Researcher: The target is a DUF5625 domain-containing protein from Thermaceae, and the binder is an antibody Fv.

Target sequence: MRTLLILAVLLGGLYLYAENFGLAIGAPPFIPVYYWKYTGTATKQLRVSGIADSVKIMLSGGLSEGSVTIELRQGGQLVSTPKTYTGTFKDQLQYRVSPGLYDIVFRIERAKGSVRYDWVSTKFDPY

Starting design: VH: EVQLQQSGTVLARPGASVKMSCKASGYTFTNYNMHWVKQRPGQGLEWIGTIVPENGFASYNQKFKGKAKLTAVTSASTAYMEVSSLTNEDSAVYYCTRLDYSRHDITSYWGQGTSVTVSS VL: DVLMTQTPLSLPVSLGDQASISCRSSQSLLDDDGNNYLEWYLQKPGQSPKLLIYKASNRASGVPDRFSGSGSGTDFTLKISRVEAEDLGVYYCFQDYDYLTFGGGTKLEIK

This is the structural model for those sequences.
């Protein structure tokens, strides 16, 4: 009896929080991120050594509403034009970059759905 | 054969600007970054910045931000560096270099250098 | 900024001697993949620099086996087992782990 009541209160509270403030749960690149009416920004740092001259960002998923925008920055400066995804998508972004420390910025706007993210620095292979 | 051919010697006055060129041949210009290096007479090597020819993005040594500007013209396989507000401290040999090597040829390629002399 | 400190600044040798040049970085150059992003260059008089050693210990194309690199993290060494006349010039260590930095150089010269 008390266990069921506690569980109901916790689930009810979680639902009310998600409906009013949005929710994002996940652990990229290991676990997809699940969004419920979420707006927010996440940043991941990626070091590019002198031998590695590309940043690759991979994403796949589906949003019933909202969007995700991918930016790559160094020292606050955009490396390239941001790209925005809505609906269902599977894509791979590849940016040619100079050595240094980069920020991958994930901008989420009123998103509902799930997205799997992955990223890596690599040597460009022209084959 | 990979070659980097740099523009000729520059004599300049203080306060002027100089724009030098680096023409690449023997490889696909947009496949590799181009780096610029300064060497004052009798002194060591100093990295200025790096240009990504494919998209024009450049990273700079903090010391050279606002002093040097890197650009590239992909149709001409040519990288450019402009050094502004010249002083005696800018008198140096400037190298363009492809420091990134391929899996099949592990070496660096350097231009012959452009000598810049700033005098009043 | 990653600072690169070379010692000695000048290294007089006789032909046939072993030479040893030290390079120390202000930060570790060892990446999560186990590679040290440290290179050695030689600039002979009147010439552009040329790559000798990459990833701390690997010889570049065409580099004689009398050149060897060692070290990891912050401390690196270039050794020349038997110095020849063609080995004279200025040696630079170079890091490309965090931006790009050259060491101050070591002049290898005949005693």
């Amino acid at each position: 009896m008390r266990t069921l009541l506690i569980l109901a209160v916790l689930l009810g509270g979680l639902y009310l929080y998600a409906e009013n403030f949005g929710l994002a749960i996940g652990a990229p690149p290991f676990i997809p991120v699940y969004y419920w009416k979420y707006t927010g920004t996440a940043t991941k740092q990626l070091r590019v050594s002198g031998i590695a001259d590309s940043v690759k960002i991979m994403l796949s998923g589906g949003l019933s509403e909202g969007s995700v925008t991918i930016e790559l920055r160094q020292g606050g400066q955009l490396v390239s034009t941001p790209k925005t995804y809505t609906g269902t998508f599977k894509d791979q972004l590849q940016y040619r970059v100079s050595p240094g420390l980069y920020d991958i910025v994930f901008r989420i706007e009123r998103a509902k759905g799930s997205v799997r993210y992955d990223w890596v620095s690599t040597k460009f292979d022209p084959y | 054969e990979v070659q980097l051919q740099q523009s000729g010697t520059v004599l300049a006055r203080p306060g002027a600007s100089v724009k030098m060129s680096c023409k690449a041949s023997g490889y696909t210009f947009t496949n590799y970054n181009m780096h610029w290096v300064k060497q004052r007479p009798g002194q060591g090597l100093e990295w200025i910045g790096t240009i990504v020819p494919e998209n024009g993005f450049a990273s700079y040594n903090q010391k050279f931000k606002g002093k040097a500007k890197l650009t590239a013209v992909t149709s001409a396989s040519t990288a450019y560096m402009e050094v502004s507000s010249l002083t005696n401290e800018d008198s140096a040999v400037y190298y363009c270099t492809r420091l990134d090597y391929s899996r099949h040829d592990i070496t660096s390629y350097w231009g012959q250098g452009t000598s810049v002399t700033v005098s009043s | 900024d990653v600072l690169m400190t070379q010692t000695p600044l000048s290294l007089p040798v006789s032909l046939g001697d072993q030479a040893s040049i030290s390079c120390r970085s202000s930060q570790s150059l060892l990446d999560d993949d186990g590679n040290n992003y440290l290179e050695w260059y030689l600039q002979k008089p009147g010439q552009s620099p040329k790559l000798l050693i990459y990833k701390a210990s690997n010889r570049a194309s065409g580099v004689p086996d009398r050149f060897s690199g060692s070290g990891s993290g912050t401390d690196f060494t270039l050794k020349i087992s038997r110095v020849e006349a063609e080995d004279l010039g200025v040696y630079y260590c170079f890091q490309d782990y965090d931006y790009l930095t050259f060491g101050g150089g070591t002049k290898l010269e005949i005693k």

How does this design sit on the target?

Modeller: The structures and outcomes here are all model predictions, so experiments might show something different. Numbering runs sequentially along each chain, with HC marking the antibody's heavy chain and LC its light chain. Residues without either label belong to the target.

HC CDR1 and CDR2 gather around the target stretch from Arg96 to Pro99. HC CDR3 meets the tail from Lys123 to Tyr127, while the light chain covers Arg47 and the loop holding Gly50 and Ile51.

Researcher: What happens with HC p.Tyr32Asp plus LC p.Tyr99Glu?

Modeller: HC Tyr32 grazes Arg96, and LC Tyr99 lightly touches Gln74, Pro99 and Gly100. The pair is predicted to weaken binding, so the starting sequence remains the working design. No reliable pose emerges. Trading aromatic rings for carboxylates may put charge where it is poorly solvated, though either mutation could be responsible.

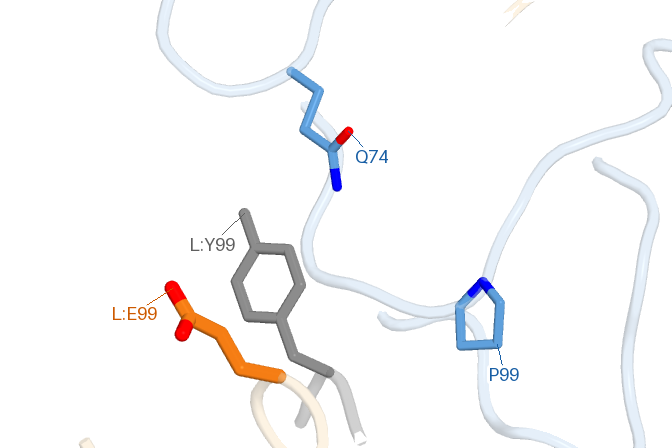
LC p.Tyr99Glu near target Gln74 and Pro99, with the old side chain gray, the new one orange and target residues blue. Dashes in these pictures mark polar contacts in a single prediction; only those that persist from model to model count as bonds in the text.

Researcher: What about HC p.Asp100Gly with LC p.Leu100His?

Modeller: HC Asp100 lies near another negative charge, Asp53, and LC Leu100 rests against Pro99. The predicted effect is strongly negative, and the pair is dropped. The binder's placement becomes uncertain. Glycine might loosen HC CDR3, or polar histidine might suit the proline surface poorly.

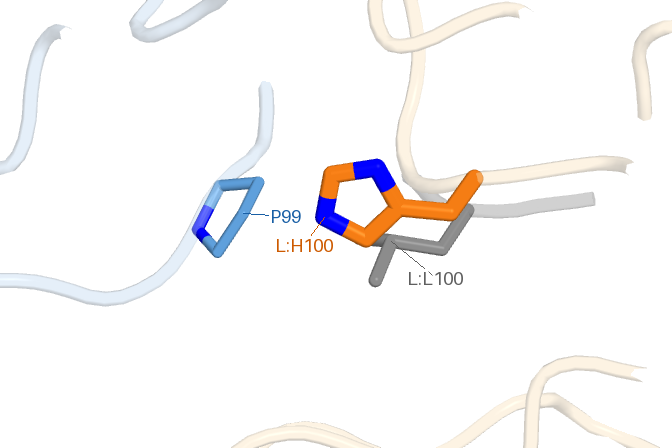
LC p.Leu100His beside target Pro99.

Researcher: How does HC p.Asn31Ile fare alongside LC p.Tyr97Gly?

Modeller: HC Asn31 hydrogen-bonds to Arg96 through its backbone and leans on Phe124, while LC Tyr97 lies against Arg47. Predicted binding is essentially unchanged, and neither mutation is kept. HC Ile31 retains the old contacts and reaches Pro126. LC Gly97 gives up Arg47 but makes a backbone hydrogen bond to Ser49, so gains and losses may cancel.

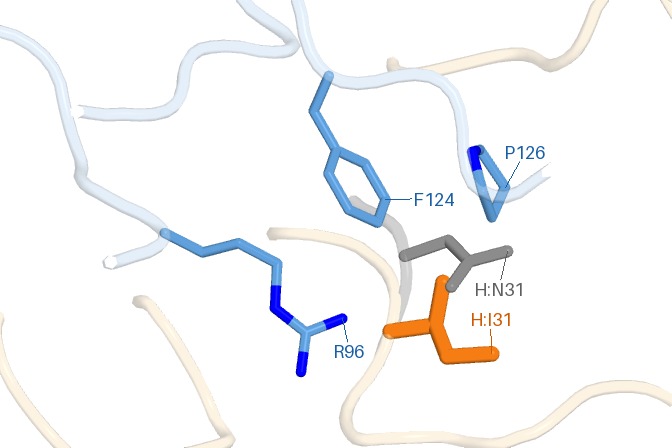
HC p.Asn31Ile with target Arg96, Phe124 and Pro126.

Researcher: And HC p.Phe57Leu together with HC p.Ser59His?

Modeller: In CDR2, HC Phe57 contacts Gln74 and Val79, and HC Ser59 hydrogen-bonds to Gln74 and Ser98. This design is predicted to destabilize the complex severely and is set aside. It has no dependable pose. Histidine may be too large for the serine's polar niche, but the leucine's part cannot be separated out.

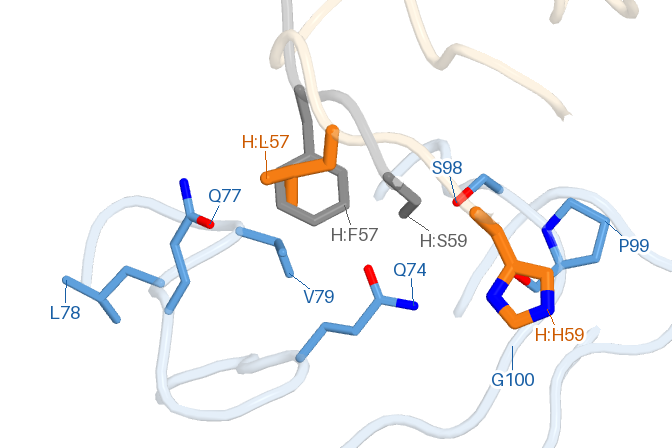
HC p.Phe57Leu and HC p.Ser59His near target Gln74, Val79, Ser98 and Pro99.

Researcher: What comes of LC p.Lys55Met and LC p.Tyr99Gln?

Modeller: LC Lys55, in CDR2, has no lasting contact with the target, and LC Tyr99 skims Gln74, Pro99 and Gly100. Together the mutations are predicted to diminish binding sharply, so both are discarded. The binder finds no convincing position. Both designs that replace LC Tyr99 lose ground, hinting that its ring matters, although each carries another mutation.

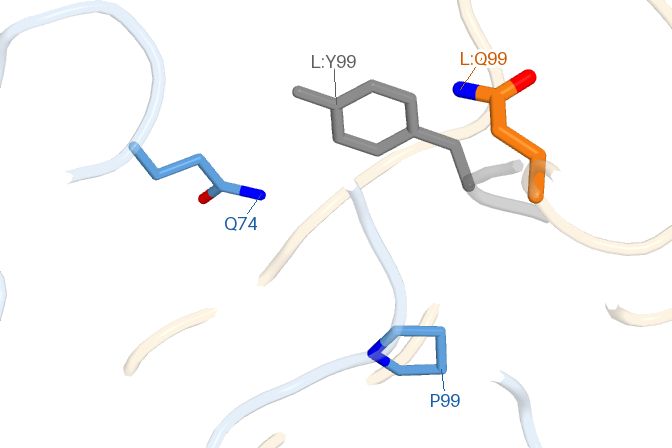
LC p.Tyr99Gln next to target Gln74 and Pro99.

Researcher: Take HC p.Asn31Thr with LC p.Asp98Asn.

Modeller: HC Asn31 has its backbone bond to Arg96 and its contact with Phe124, while LC Asp98 only brushes Arg47. The predicted effect is negative, and the working design stands. HC Thr31 keeps the bond but exchanges Phe124 for Pro126. LC Asn98 lies against Arg47 and hydrogen-bonds to it. Losing a negative charge near that arginine could outweigh the new bond, or the loss of Phe124 could matter.

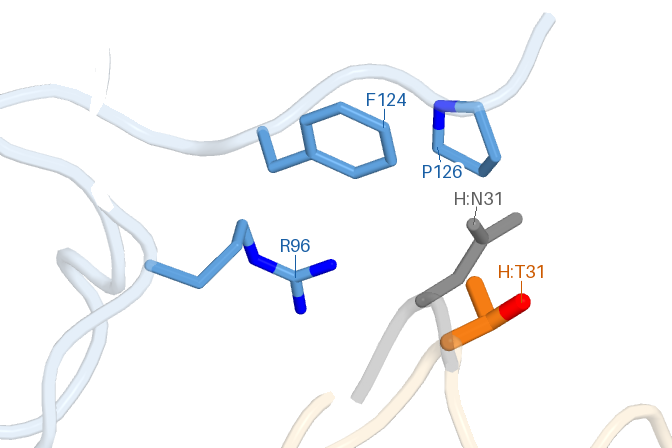
HC p.Asn31Thr alongside target Arg96, Phe124 and Pro126.

Researcher: What does LC p.Leu100Val do alone?

Modeller: The leucine sits against Pro99. Shortening it makes no appreciable difference to predicted binding, and leucine stays. LC Val100 touches Gly50 instead, and LC Tyr37 loses its contact with Ile51. The position apparently tolerates a smaller nonpolar side chain.

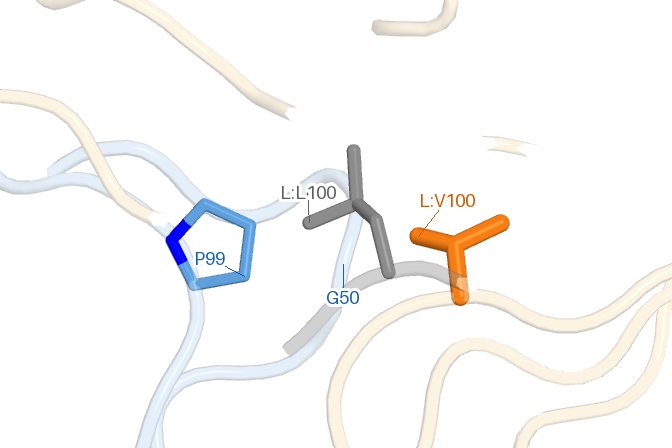
LC p.Leu100Val with target Gly50 and Pro99.

Researcher: How about HC p.Asn31Gly combined with HC p.His104Asp?

Modeller: HC Asn31 meets Arg96 and Phe124, and HC His104 rests on Tyr127. The combination is predicted to destabilize the complex and is not retained. The pose is too uncertain to read contacts from. Glycine has no side chain to offer Phe124, and aspartate brings negative charge toward a tail containing Asp125, so either might hurt.

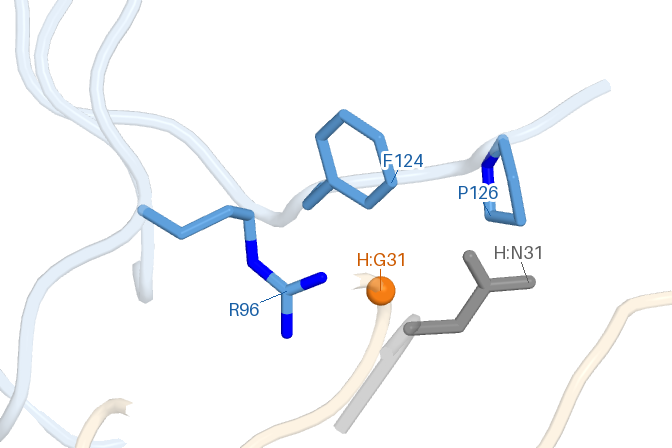
HC p.Asn31Gly near target Arg96, Phe124 and Pro126.

Researcher: And HC p.Asn31Asp by itself?

Modeller: Again the asparagine bonds to Arg96 and touches Phe124. The predicted effect is neutral, so it remains in place. HC Asp31 loses the Phe124 contact but preserves the backbone bond, which needs no particular side chain. That may explain the tolerance.

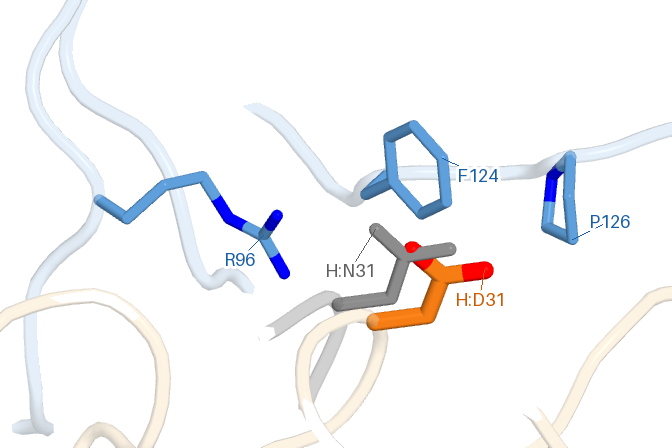
HC p.Asn31Asp beside target Arg96, Phe124 and Pro126.

Researcher: What follows from HC p.Thr50Asn?

Modeller: HC Thr50, in CDR2, nestles against Ser98 and Pro99. This single mutation is predicted to weaken binding greatly, and threonine is kept. No trustworthy pose results. Threonine's compact, branched shape and methyl group probably fit against the proline ring better than a longer, more polar amide.

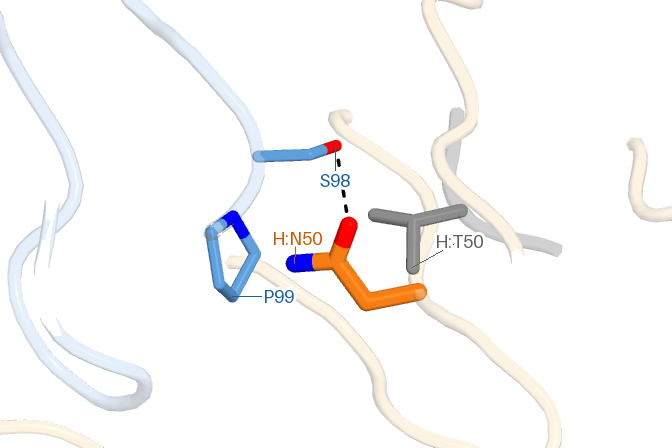
HC p.Thr50Asn by target Ser98 and Pro99.

Researcher: What about HC p.Asp100Ser with HC p.Arg103Lys?

Modeller: HC Asp100 sits close to the like charge of Asp53, and HC Arg103 forms a salt bridge with Asp125. The pair is predicted to strengthen binding and becomes the working design. HC Ser100 lightly touches Ile51, Asp53 and Lys123, HC Lys103 has no consistent contact here, and LC Leu100 gains Gly50.

Relief of charge repulsion is a plausible reason, though neither mutation is isolated. The earlier glycine also removes that charge, but it is more flexible and comes paired with LC His100.

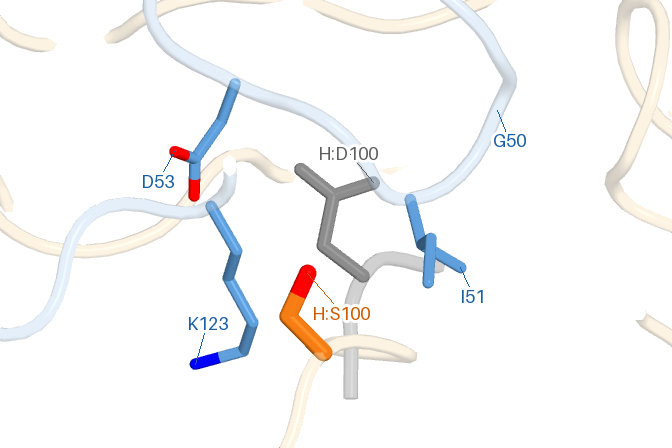
HC p.Asp100Ser among target Gly50, Ile51, Asp53 and Lys123.

Researcher: On that background, how do HC p.Asn31Asp and HC p.Ser102Tyr fare?

Modeller: HC Asn31 still engages Arg96 and Phe124, while HC Ser102 just reaches Lys123. These mutations are predicted to diminish binding and are left behind. HC Asp31 holds both contacts and adds Pro126, HC Tyr102 meets Ile51, and LC Leu100 loses Gly50. Since the aspartate alone is neutral on the earlier background, suspicion falls on the tyrosine, whose bulk may shift the fit against that loop.

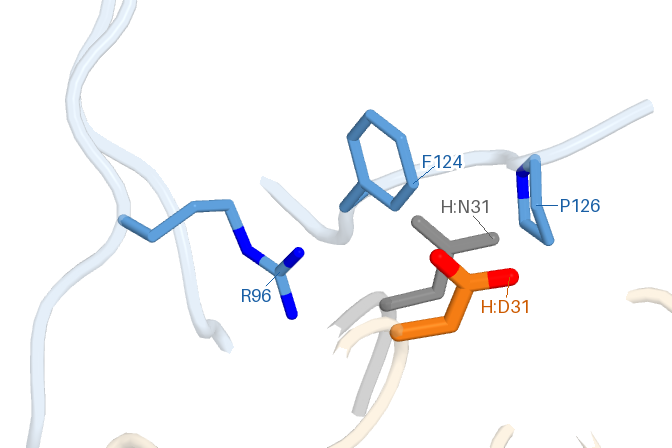
HC p.Asn31Asp with target Arg96, Phe124 and Pro126.

Researcher: What happens with LC p.Asp96Tyr?

Modeller: In the working design, LC Asp96 lies against Gly50 and Ile51 and makes a backbone-to-backbone hydrogen bond with Gly50. Tyrosine is predicted to boost binding and is carried forward. It has the same partners and the same bond. An aromatic ring probably covers this nonpolar patch better than a carboxylate, which is costly to shield from water.

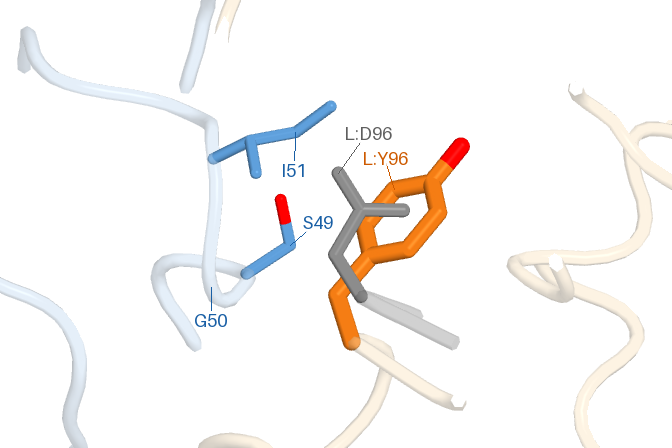
LC p.Asp96Tyr against target Ser49, Gly50 and Ile51.

Researcher: And HC p.Ile106His?

Modeller: HC Ile106, in CDR3, makes no regular contact with the target. The predicted effect is negative, so isoleucine stays. Histidine makes none either, leaving the result unexplained by contacts. The isoleucine may help support the loop's shape.

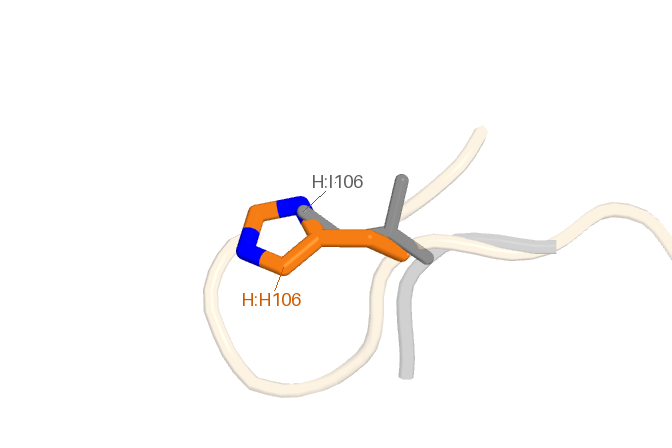
HC p.Ile106His, with no target residue close enough to draw.

Researcher: What does HC p.Phe57Trp do?

Modeller: At this stage HC Phe57 rests on Val79. The larger ring is predicted to weaken binding and is not adopted. HC Trp57 keeps Val79 and both touches and hydrogen-bonds to Gln74. The added contacts do not account for the decline, though accommodating the indole might strain the surrounding fit.

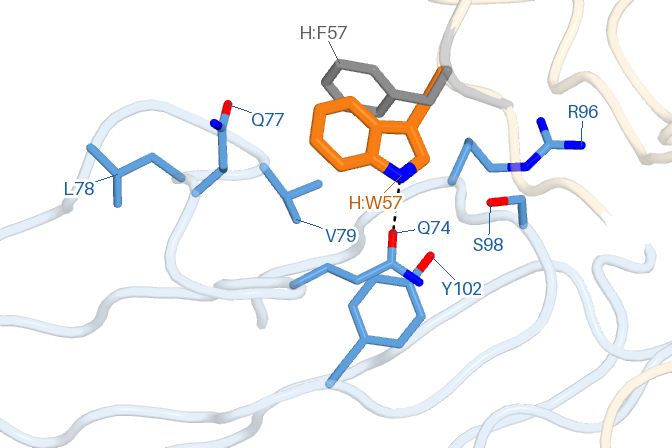
HC p.Phe57Trp near target Gln74, Val79, Arg96 and Ser98.

Researcher: How about HC p.Asn31Tyr with HC p.Ile106His?

Modeller: HC Asn31 contacts Arg96 and Phe124, and HC Ile106 has no stable target partner. This pairing is predicted to destabilize the complex, leaving the working design as it is. HC Tyr31 keeps the old contacts and extends to Pro126, HC His106 still has no partner, and LC Tyr97 loses Arg47. The histidine is unfavorable alone, so it may explain this result too.

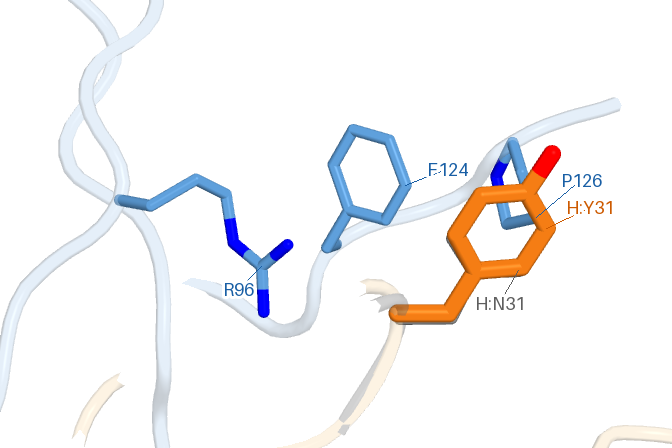
HC p.Asn31Tyr beside target Arg96, Phe124 and Pro126.

Researcher: And HC p.Asn31Tyr with HC p.Phe57Gly?

Modeller: HC Asn31 has those same partners, and HC Phe57 lies on Val79. The design is predicted to stabilize the complex, and both mutations enter the working design. HC Tyr31 keeps the Arg96 bond and spreads over Phe124 and Pro126, while HC Gly57 has no persistent contact. Tyrosine may suit those target rings, and glycine may let CDR2 settle more comfortably, consistent with the tryptophan result. Neither appears alone, so the credit cannot be divided.

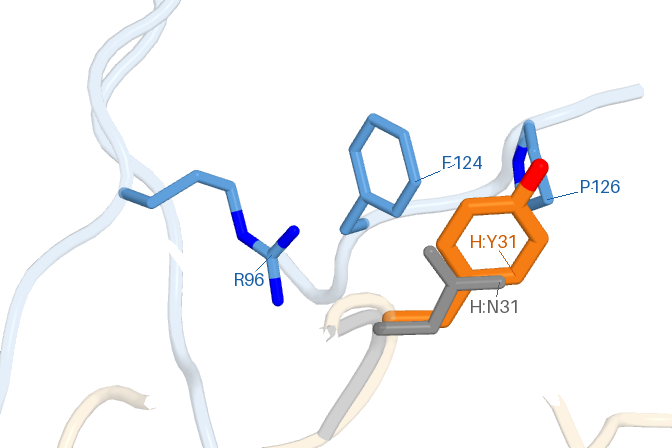
HC p.Asn31Tyr with target Arg96, Phe124 and Pro126.

Researcher: Which design comes out best overall?

Modeller: That one. It carries HC p.Asn31Tyr, HC p.Phe57Gly, HC p.Asp100Ser, HC p.Arg103Lys and LC p.Asp96Tyr. It is predicted to bind far better than the start, with a confidently modelled interface.

Final design: VH: EVQLQQSGTVLARPGASVKMSCKASGYTFTYYNMHWVKQRPGQGLEWIGTIVPENGGASYNQKFKGKAKLTAVTSASTAYMEVSSLTNEDSAVYYCTRLSYSKHDITSYWGQGTSVTVSS VL: DVLMTQTPLSLPVSLGDQASISCRSSQSLLDDDGNNYLEWYLQKPGQSPKLLIYKASNRASGVPDRFSGSGSGTDFTLKISRVEAEDLGVYYCFQYYDYLTFGGGTKLEIK

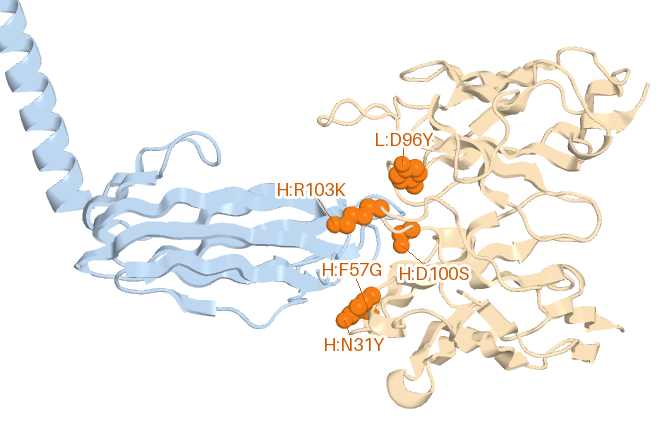
The whole final complex, with the target pale blue, the binder pale orange and side chains that differ from the start as orange spheres.

Researcher: So what does this target want from a binder?

Modeller: The predictions favor a close fit along Arg96 to Pro99. The backbones of HC Thr30 and HC Tyr31 bond to Arg96, HC Asn33 and HC Asn55 bond to the target backbone, and HC Val52 and HC Glu54 lie alongside. Compact HC Thr50 and HC Ser59 meet Pro99, joined by LC Tyr99 and nonpolar LC Leu100.

Around Gly50 and Ile51, they favor aromatic LC Tyr96 and small, uncharged HC Ser100, with LC Tyr97 holding Arg47 nearby. Along the tail, HC Tyr31 covers Phe124 and Pro126, the HC Tyr101 backbone bonds to Lys123, and positively charged HC Lys103 forms a salt bridge with Asp125 in the final model.

They argue against asparagine at HC position 50, tryptophan at HC 57 and histidine at HC 106. Less certainly, because the evidence comes from paired mutations, they discourage negative charge beside Asp53, bulk at HC 59 or HC 102, and removing the ring of LC Tyr99.